The target is a DUF2188 domain-containing protein from Pseudomonadaceae.

Target sequence: MAELTVRVRCASGGLYVATIPGTKHRATSTQDSRAAARAVARKLYEGAESITATLFSHDGTDVELWHCQVEVE

Starting nanobody, numbered sequentially along its chain: EVQLVESGGGLVKPGGSLRLSCAASGFTLSDTLNFWFRQAPGKEREFVSAIDSPDEIDYADSVKGRFTISRDNAKNSLYLQMNSLRAEDTAVYYCVTLYNNHYFDRFYWGQGTLVTVSS

Structure prediction before any mutation:
């Protein structure tokens, strides 16, 4: 089990952009913030069997903080 | 210094085509997530397209099948091929990049290029 924090920002027009603090990993989704968070977590853990993303908080701006739990076989 | 300079905008009739270009300097474009956004008068900026790699391309539903984003790494340039243009595509189009590293993530915006679709 691995865990990480992901930053997600929603741009007007339905794009969600996720980054992982302390790395260069990034991903986008046109679905929602959870999909973007899961996508960037999978880039860090390419062998992941499952990724659970839970909204944790806001940092006082339009940036969301998501907690990801990653299970790798 | 990060710079993004758009060009190729202009006046075109409905059904026409335009190709927008964005020249990047001060960084390697393929190391970043690259976007086209647009803003029509009196409206919010809206997402048009994004590219992270040749296999990771997104489009807004309103432009799918008509617009194609591409990147030329040798020229450090981003492109938007716009076909079957409609009046509602009239907007200022912006080249945008997400530059992220170990210390920060930031969006950088070009000045924009105007596209007018009118009879």
């Amino acid at each position: 089990m691995a865990e990480l924090t992901v930053r997600v920002r929603c741009a007007s027009g339905g794009l969600y952009v996720a980054t992982i603090p302390g790395t260069k990993h990034r991903a986008t989704s046109t679905q929602d913030s959870r999909a973007a968070a899961r996508a960037v977590a999978r880039k860090l853990y390419e062998g992941a069997e499952s990724i659970t993303a839970t909204l944790f908080s806001h940092d006082g701006t339009d940036v969301e903080l998501w907690h990801c739990q990653v299970e790798v076989e | 210094e990060v710079q993004l300079v758009e060009s190729g905008g202009g006046l075109v009739k409905p059904g026409g085509s335009l190709r927008l270009s964005c020249a990047a300097s001060g960084f390697t474009l393929s190391d970043t997530l690259n976007f086209w956004f647009r803003q029509a008068p009196g409206k919010e900026r809206e997402f048009v397209s994004a590219i992270d790699s040749p296999d990771e391309i997104d489009y807004a539903d309103s432009v799918k099948g008509r617009f194609t984003i591409s990147r030329d790494n040798a020229k450090n340039s981003l492109y938007l091929q716009m076909n079957s243009l409609r009046a509602e595509d009239t907007a200022v189009y912006y080249c945008v990049t997400l530059y992220n590293n170990h210390y920060f993530d930031r969006f950088y915006w070009g000045q924009g290029t105007l596209v007018t679709v009118s009879s």

Every structure and effect described here comes from computational prediction, not from measurement.

## Design 1: F35L

The CDR1 mutation F35L gave a better predicted binder than the start and became the current lead. Phe35 had rested against the target's Leu15 and Val17, whereas the smaller leucine only grazed Leu15. Meanwhile, the binder's Leu33 and Asn100 gained contact with target Arg26, and Asn100 added a hydrogen bond to the backbone of target His25. Removing the ring may have let these other residues settle closer.

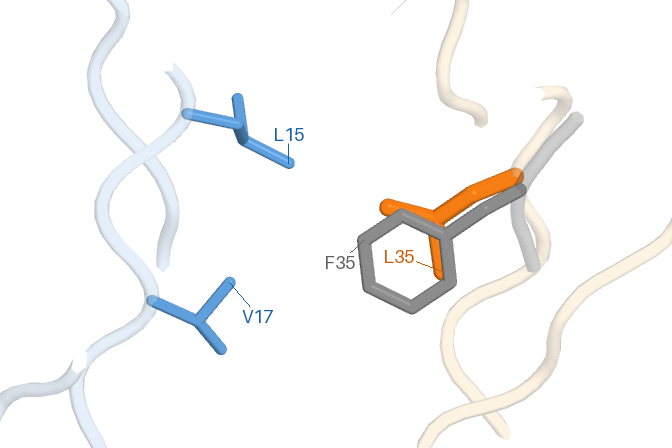
F35L beside target Leu15 and Val17, with the old side chain in gray, the new one in orange and target residues in blue. Here and below, any dashes link polar atoms that lie close in one sampled model; only those that persist from model to model count as bonds in the text.

## Design 2: D52E + N100L

D52E + N100L scored far below the current lead. In CDR2, Asp52 had formed salt bridges with target Arg26 and Lys43. In CDR3, Asn100 had hydrogen bonded to Arg26 and to the target backbone at Lys24 and His25. The variant could not be placed reliably on the target. Leucine's side chain cannot form hydrogen bonds, and glutamate holds its charge farther out than aspartate, so either mutation could have been responsible.

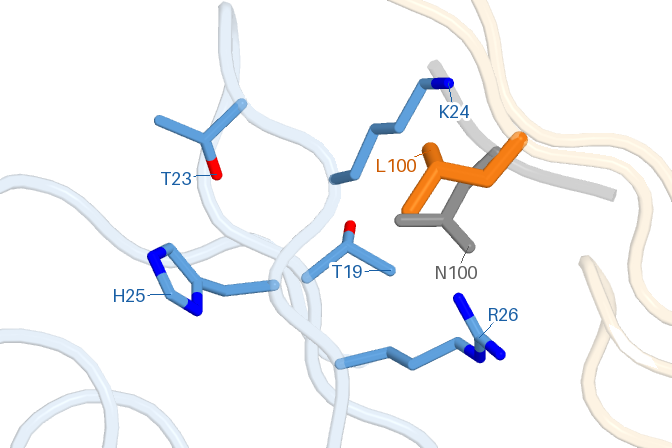
N100L with target Thr19 and the stretch from Thr23 to Arg26.

## Design 3: D105E

D105E, in CDR3, was predicted to be advantageous and was carried forward. Asp105 had made salt bridges with target Arg7 and Arg9, and had touched and hydrogen bonded to target Thr19. Glutamate, longer by one methylene, kept all of this and also leaned against Arg7, suggesting that extra reach helped. Elsewhere, binder Asp58 met target Leu15 and binder Asn100 met target Lys24, while binder Phe107 lost contact with target Val17.

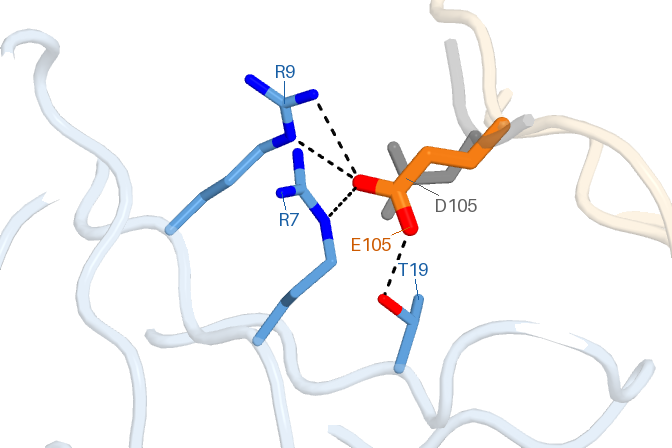
D105E alongside target Arg7, Arg9 and Thr19.

## Design 4: N100E + H102E

With N100E + H102E, the nanobody was a much poorer predicted binder. Asn100 had hydrogen bonded along target Lys24 to Arg26, and His102 had lain against target Gly22 and Lys24. No trustworthy arrangement emerged for the new complex. Acids might seem natural partners for this basic stretch, but glutamate cannot donate hydrogen bonds as asparagine does, which may be part of the explanation.

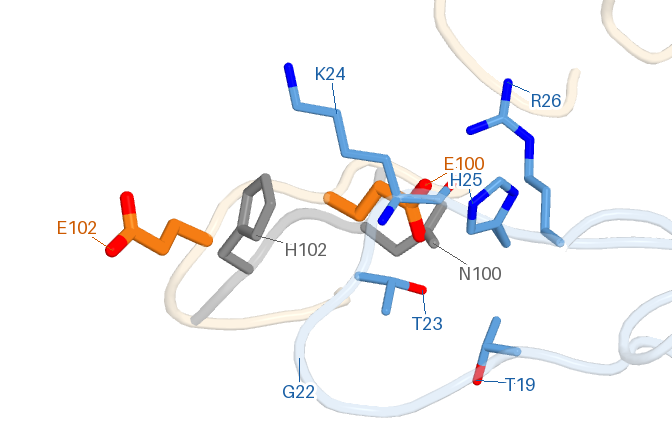
N100E + H102E laid onto the earlier design's pose, near target Thr19 and Gly22 to Arg26.

## Design 5: N101T

N101T scored about level with the current lead, which stayed in place. Asn101 had only skimmed the target loop at Gly22, Thr23 and Lys24, and threonine was similarly peripheral, although neighboring binder His102 picked up contact with Thr23. One small polar residue apparently served as well as another at this edge.

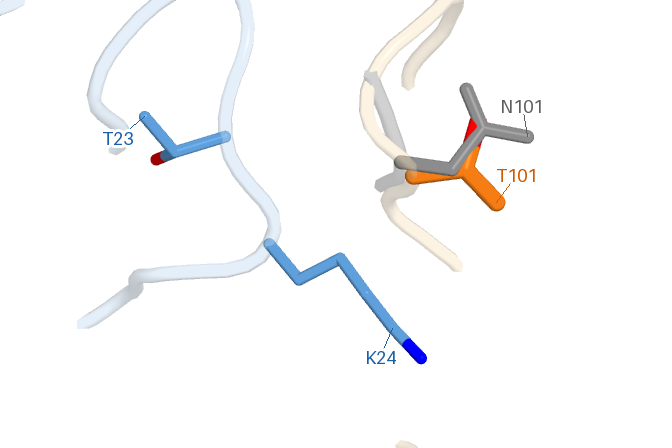
N101T next to target Thr23 and Lys24.

## Design 6: D31Q

The CDR1 mutation D31Q was predicted to be tolerated, changing little, and was not kept. Both Asp31 and Gln31 hydrogen bonded to target Arg26 through their own backbone. A bond made by the main chain can survive a side-chain swap, which probably explains why losing the charge mattered so little.

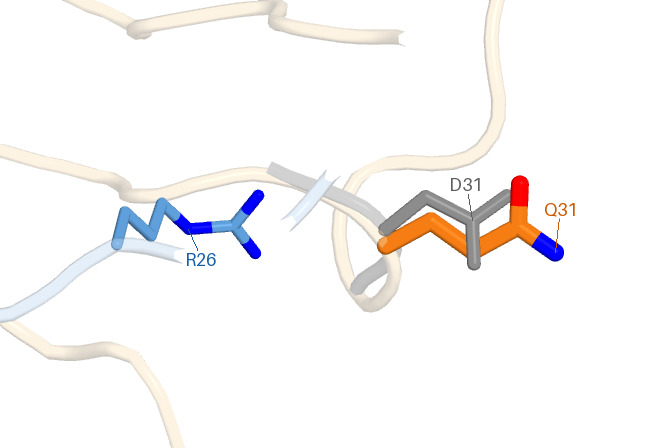
D31Q and target Arg26.

## Design 7: T32N + N100D

Pairing T32N + N100D was predicted to be severely damaging. Thr32 had made a backbone hydrogen bond to target Arg26, a residue that binder Asn100 also engaged. The variant's position on the target was too uncertain to read new contacts from, and this design alone could not separate the effects of the mutations.

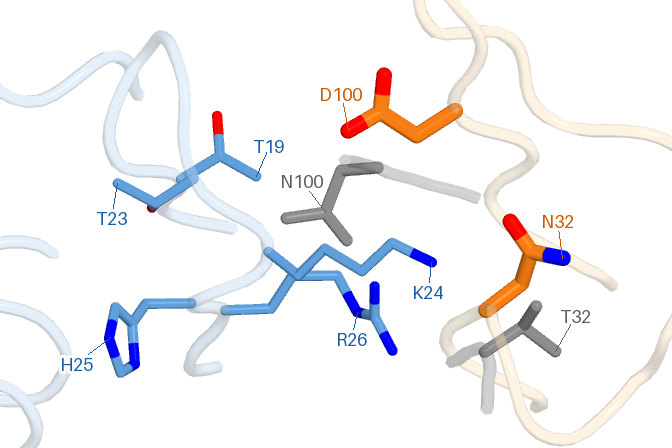
T32N + N100D with target Thr19 and Thr23 to Arg26.

## Design 8: N100D

N100D by itself scored far below the current lead, so it was enough to cause such a drop without T32N. Again, no dependable binding geometry emerged. Aspartate has nearly the shape of asparagine but replaces the amide's hydrogen bond donor with a charged oxygen. The target backbone at Lys24 and His25 probably needs that donor, which the leucine and glutamate tried earlier also lacked.

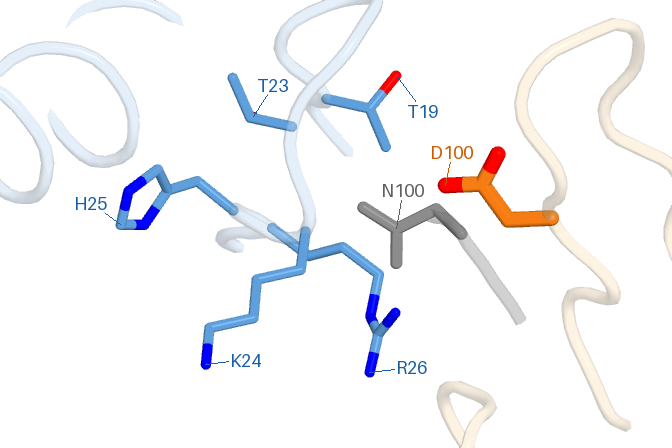
N100D near target Thr19, Thr23, Lys24, His25 and Arg26.

## Design 9: E105R

Reversing a charge with E105R produced a far poorer predicted binder. Glu105 had paired with target Arg7 and Arg9 and hydrogen bonded to target Thr19. With arginine there, the nanobody had no convincing placement. Repulsion is a likely cause, since the mutation put a positive side chain opposite an already positive patch.

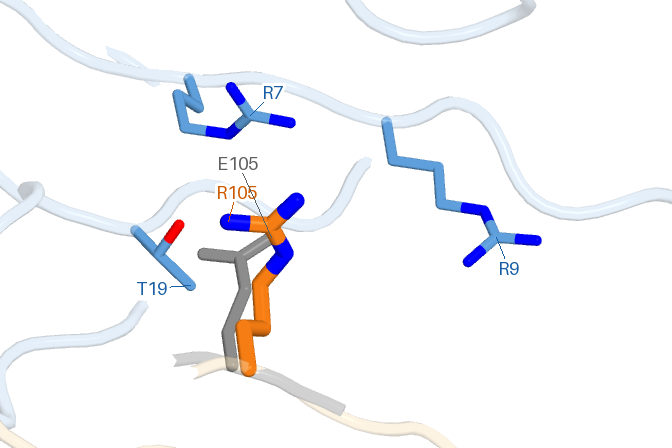
E105R with target Arg7, Arg9 and Thr19.

## Design 10: E105Y

E105Y was also predicted to be highly damaging. Tyrosine lay against target Arg9 but gave up glutamate's salt bridges and its hydrogen bond to target Thr19. The losses spread: binder Asp58 left target Leu15, and binder Asn100 lost its packing against target Lys24 and its bond to the His25 backbone. An aromatic contact seemed a poor substitute for charge pairing.

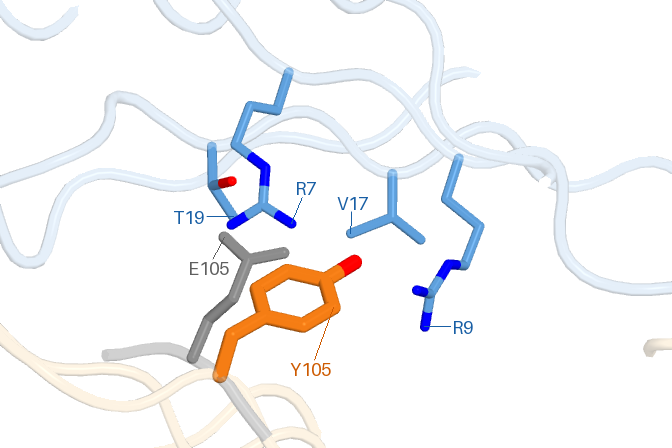
E105Y among target Arg7, Arg9, Val17 and Thr19.

## Design 11: N101L

N101L scored below the current lead. Like asparagine, leucine only brushed target Thr23 and Lys24, but contacts around it shifted. Binder His102 traded its packing against target Gly22 for a bond between their backbones, binder Tyr103 reached target Pro21 and Gly22, and binder Asp58 lost target Leu15. These mixed changes do not clearly explain the decline.

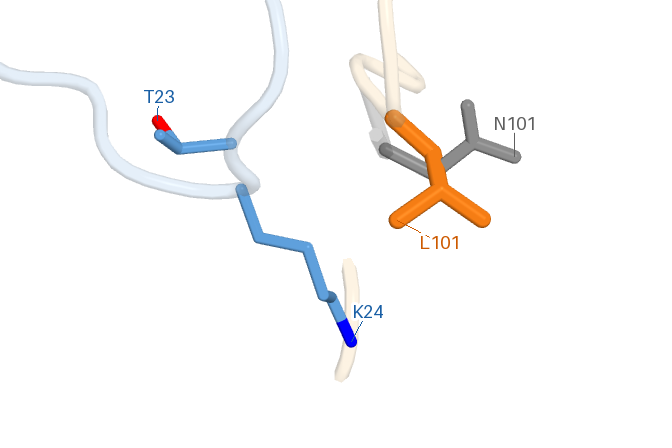
N101L beside target Thr23 and Lys24.

## Design 12: E105S

The E105S variant was a much poorer predicted binder than the current lead. Short, neutral serine scarcely reached target Thr19 and made no salt bridges, and binder Asp58 and Asn100 lost the same contacts as with tyrosine. With basic, aromatic and small polar replacements all faring badly, position 105 appeared to need a negative charge.

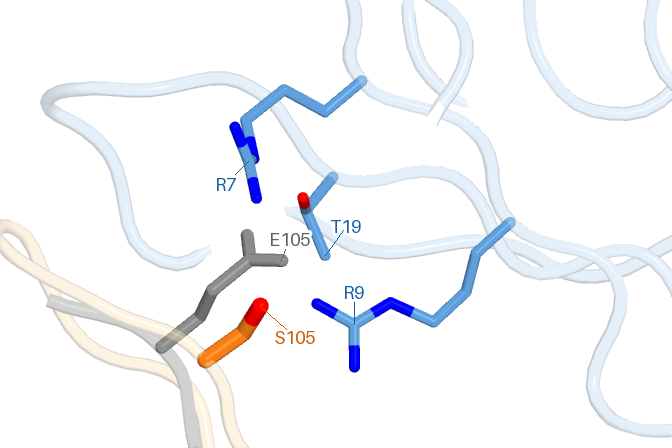
E105S and target Arg7, Arg9 and Thr19.

## Design 13: H102V + F107Y

H102V + F107Y scored above the current lead and replaced it. Valine kept histidine's contact with target Gly22 but not with Lys24, and Tyr107 sat against target Arg9 as phenylalanine had. Binder Glu105 lost its salt bridge to Arg9, so that pairing was apparently dispensable here. The contacts offer no clear reason for the gain, and neither mutation was tested alone.

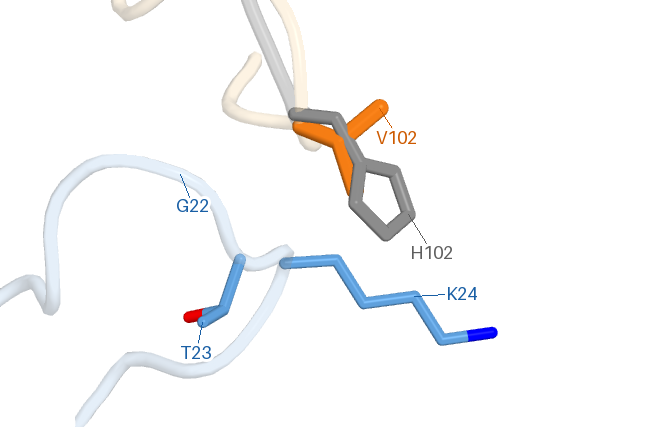
H102V by target Gly22, Thr23 and Lys24.

## Design 14: E56W + N101M

E56W + N101M was predicted to be strongly damaging. In CDR2, Glu56 had formed a salt bridge with target Lys43. Tryptophan instead pressed against target Ala39 and Lys43 and hydrogen bonded to Thr28, while binder Asp52 picked up a salt bridge to Lys43. Met101 made fuller contact with target Lys24 than asparagine had, but binder Asn100 lost its bond to the target's His25 backbone. The polar interactions lost may have outweighed those gained, though the cost cannot be assigned to either mutation.

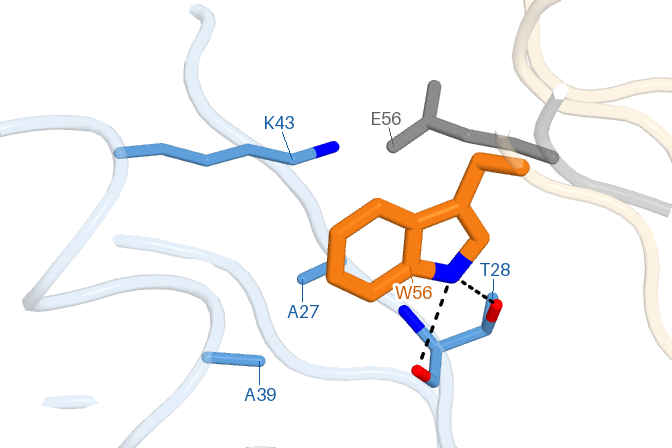
E56W with target Ala27, Thr28, Ala39 and Lys43.

## Design 15: L33Y + Y107M

Combining L33Y + Y107M gave a far poorer predicted binder. Leu33 had nestled among target Val17, Arg26 and Thr28, and Tyr107 had rested on target Arg9. The new complex was too uncertain to interpret. Tyrosine may have crowded the first site, or methionine may have lacked the flat face that suits an arginine at the second.

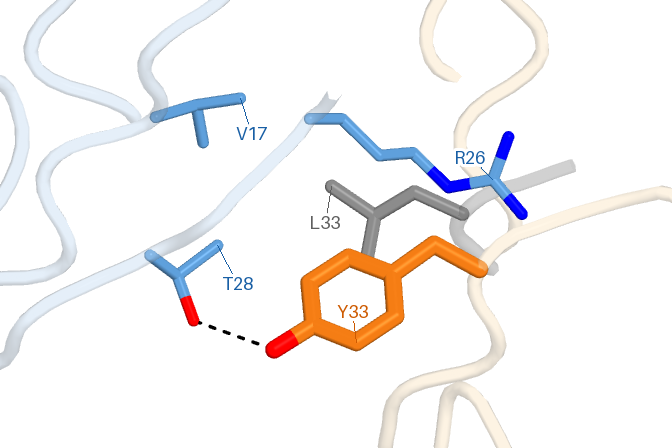
L33Y near target Val17, Arg26 and Thr28.

## Design 16: L33F

L33F scored far below the current lead. Phenylalanine kept leucine's contacts with target Val17, Arg26 and Thr28 and even added Leu15, but binder Asn100 no longer packed against Arg26. An aromatic ring here may be too bulky for the surrounding interface to sit well, a reading that also fits the tyrosine variant.

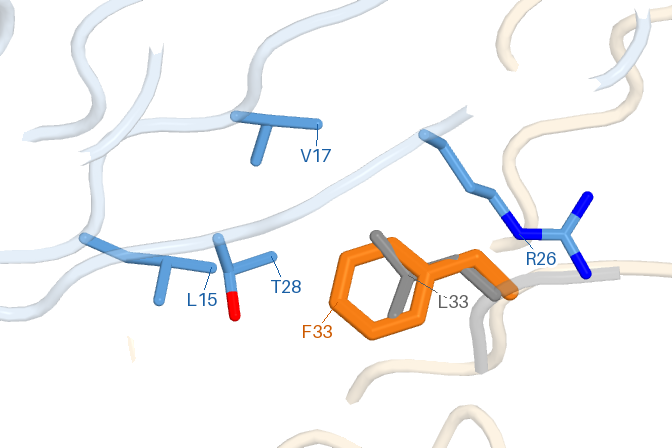
L33F among target Leu15, Val17, Arg26 and Thr28.

## What this target wants from a binder

The best overall was design 13, carrying F35L + H102V + D105E + F107Y. It was a far better predicted binder than the start, with a confidently modelled interface.

Its sequence: EVQLVESGGGLVKPGGSLRLSCAASGFTLSDTLNLWFRQAPGKEREFVSAIDSPDEIDYADSVKGRFTISRDNAKNSLYLQMNSLRAEDTAVYYCVTLYNNVYFERYYWGQGTLVTVSS

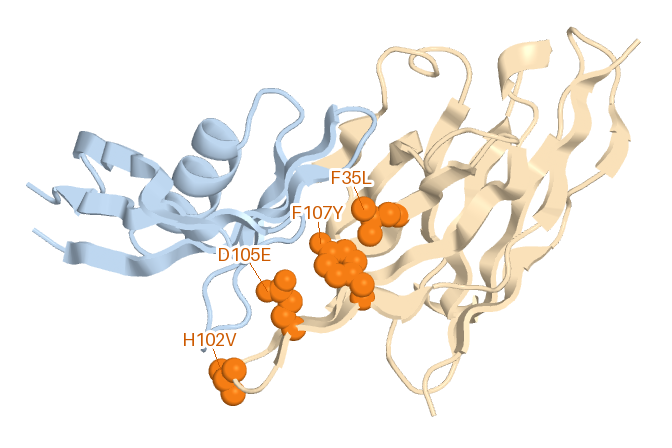
The whole final complex, with the target in pale blue, the binder in pale orange and side chains that differ from the start as orange spheres.

The predictions favor specific polar side chains in the binder's CDR3. Position 100 calls for asparagine, whose amide can bond to the target backbone at Lys24 and His25 and to Arg26. Position 105 calls for an acid facing target Arg7 and Thr19, with glutamate preferred over aspartate. Val102 and Tyr107 are favored as a pair. In CDR1, leucine is preferred to phenylalanine at both 33 and 35.

The best design also retained its CDR2 acids: Asp52 against target Arg26, Glu56 against target Lys43 and Asp58 against target Thr28. Its framework residues Phe37 and Phe47 covered the target between Ala11 and Leu15. None of these was mutated alone, so their individual importance is less certain.

There is some freedom at binder positions 31 and 101, which accepted glutamine and threonine respectively. The predictions argue against leucine at 101, aromatic rings at 33, removing the negative charge at 105, and placing an acid at 100 simply because basic target residues lie nearby.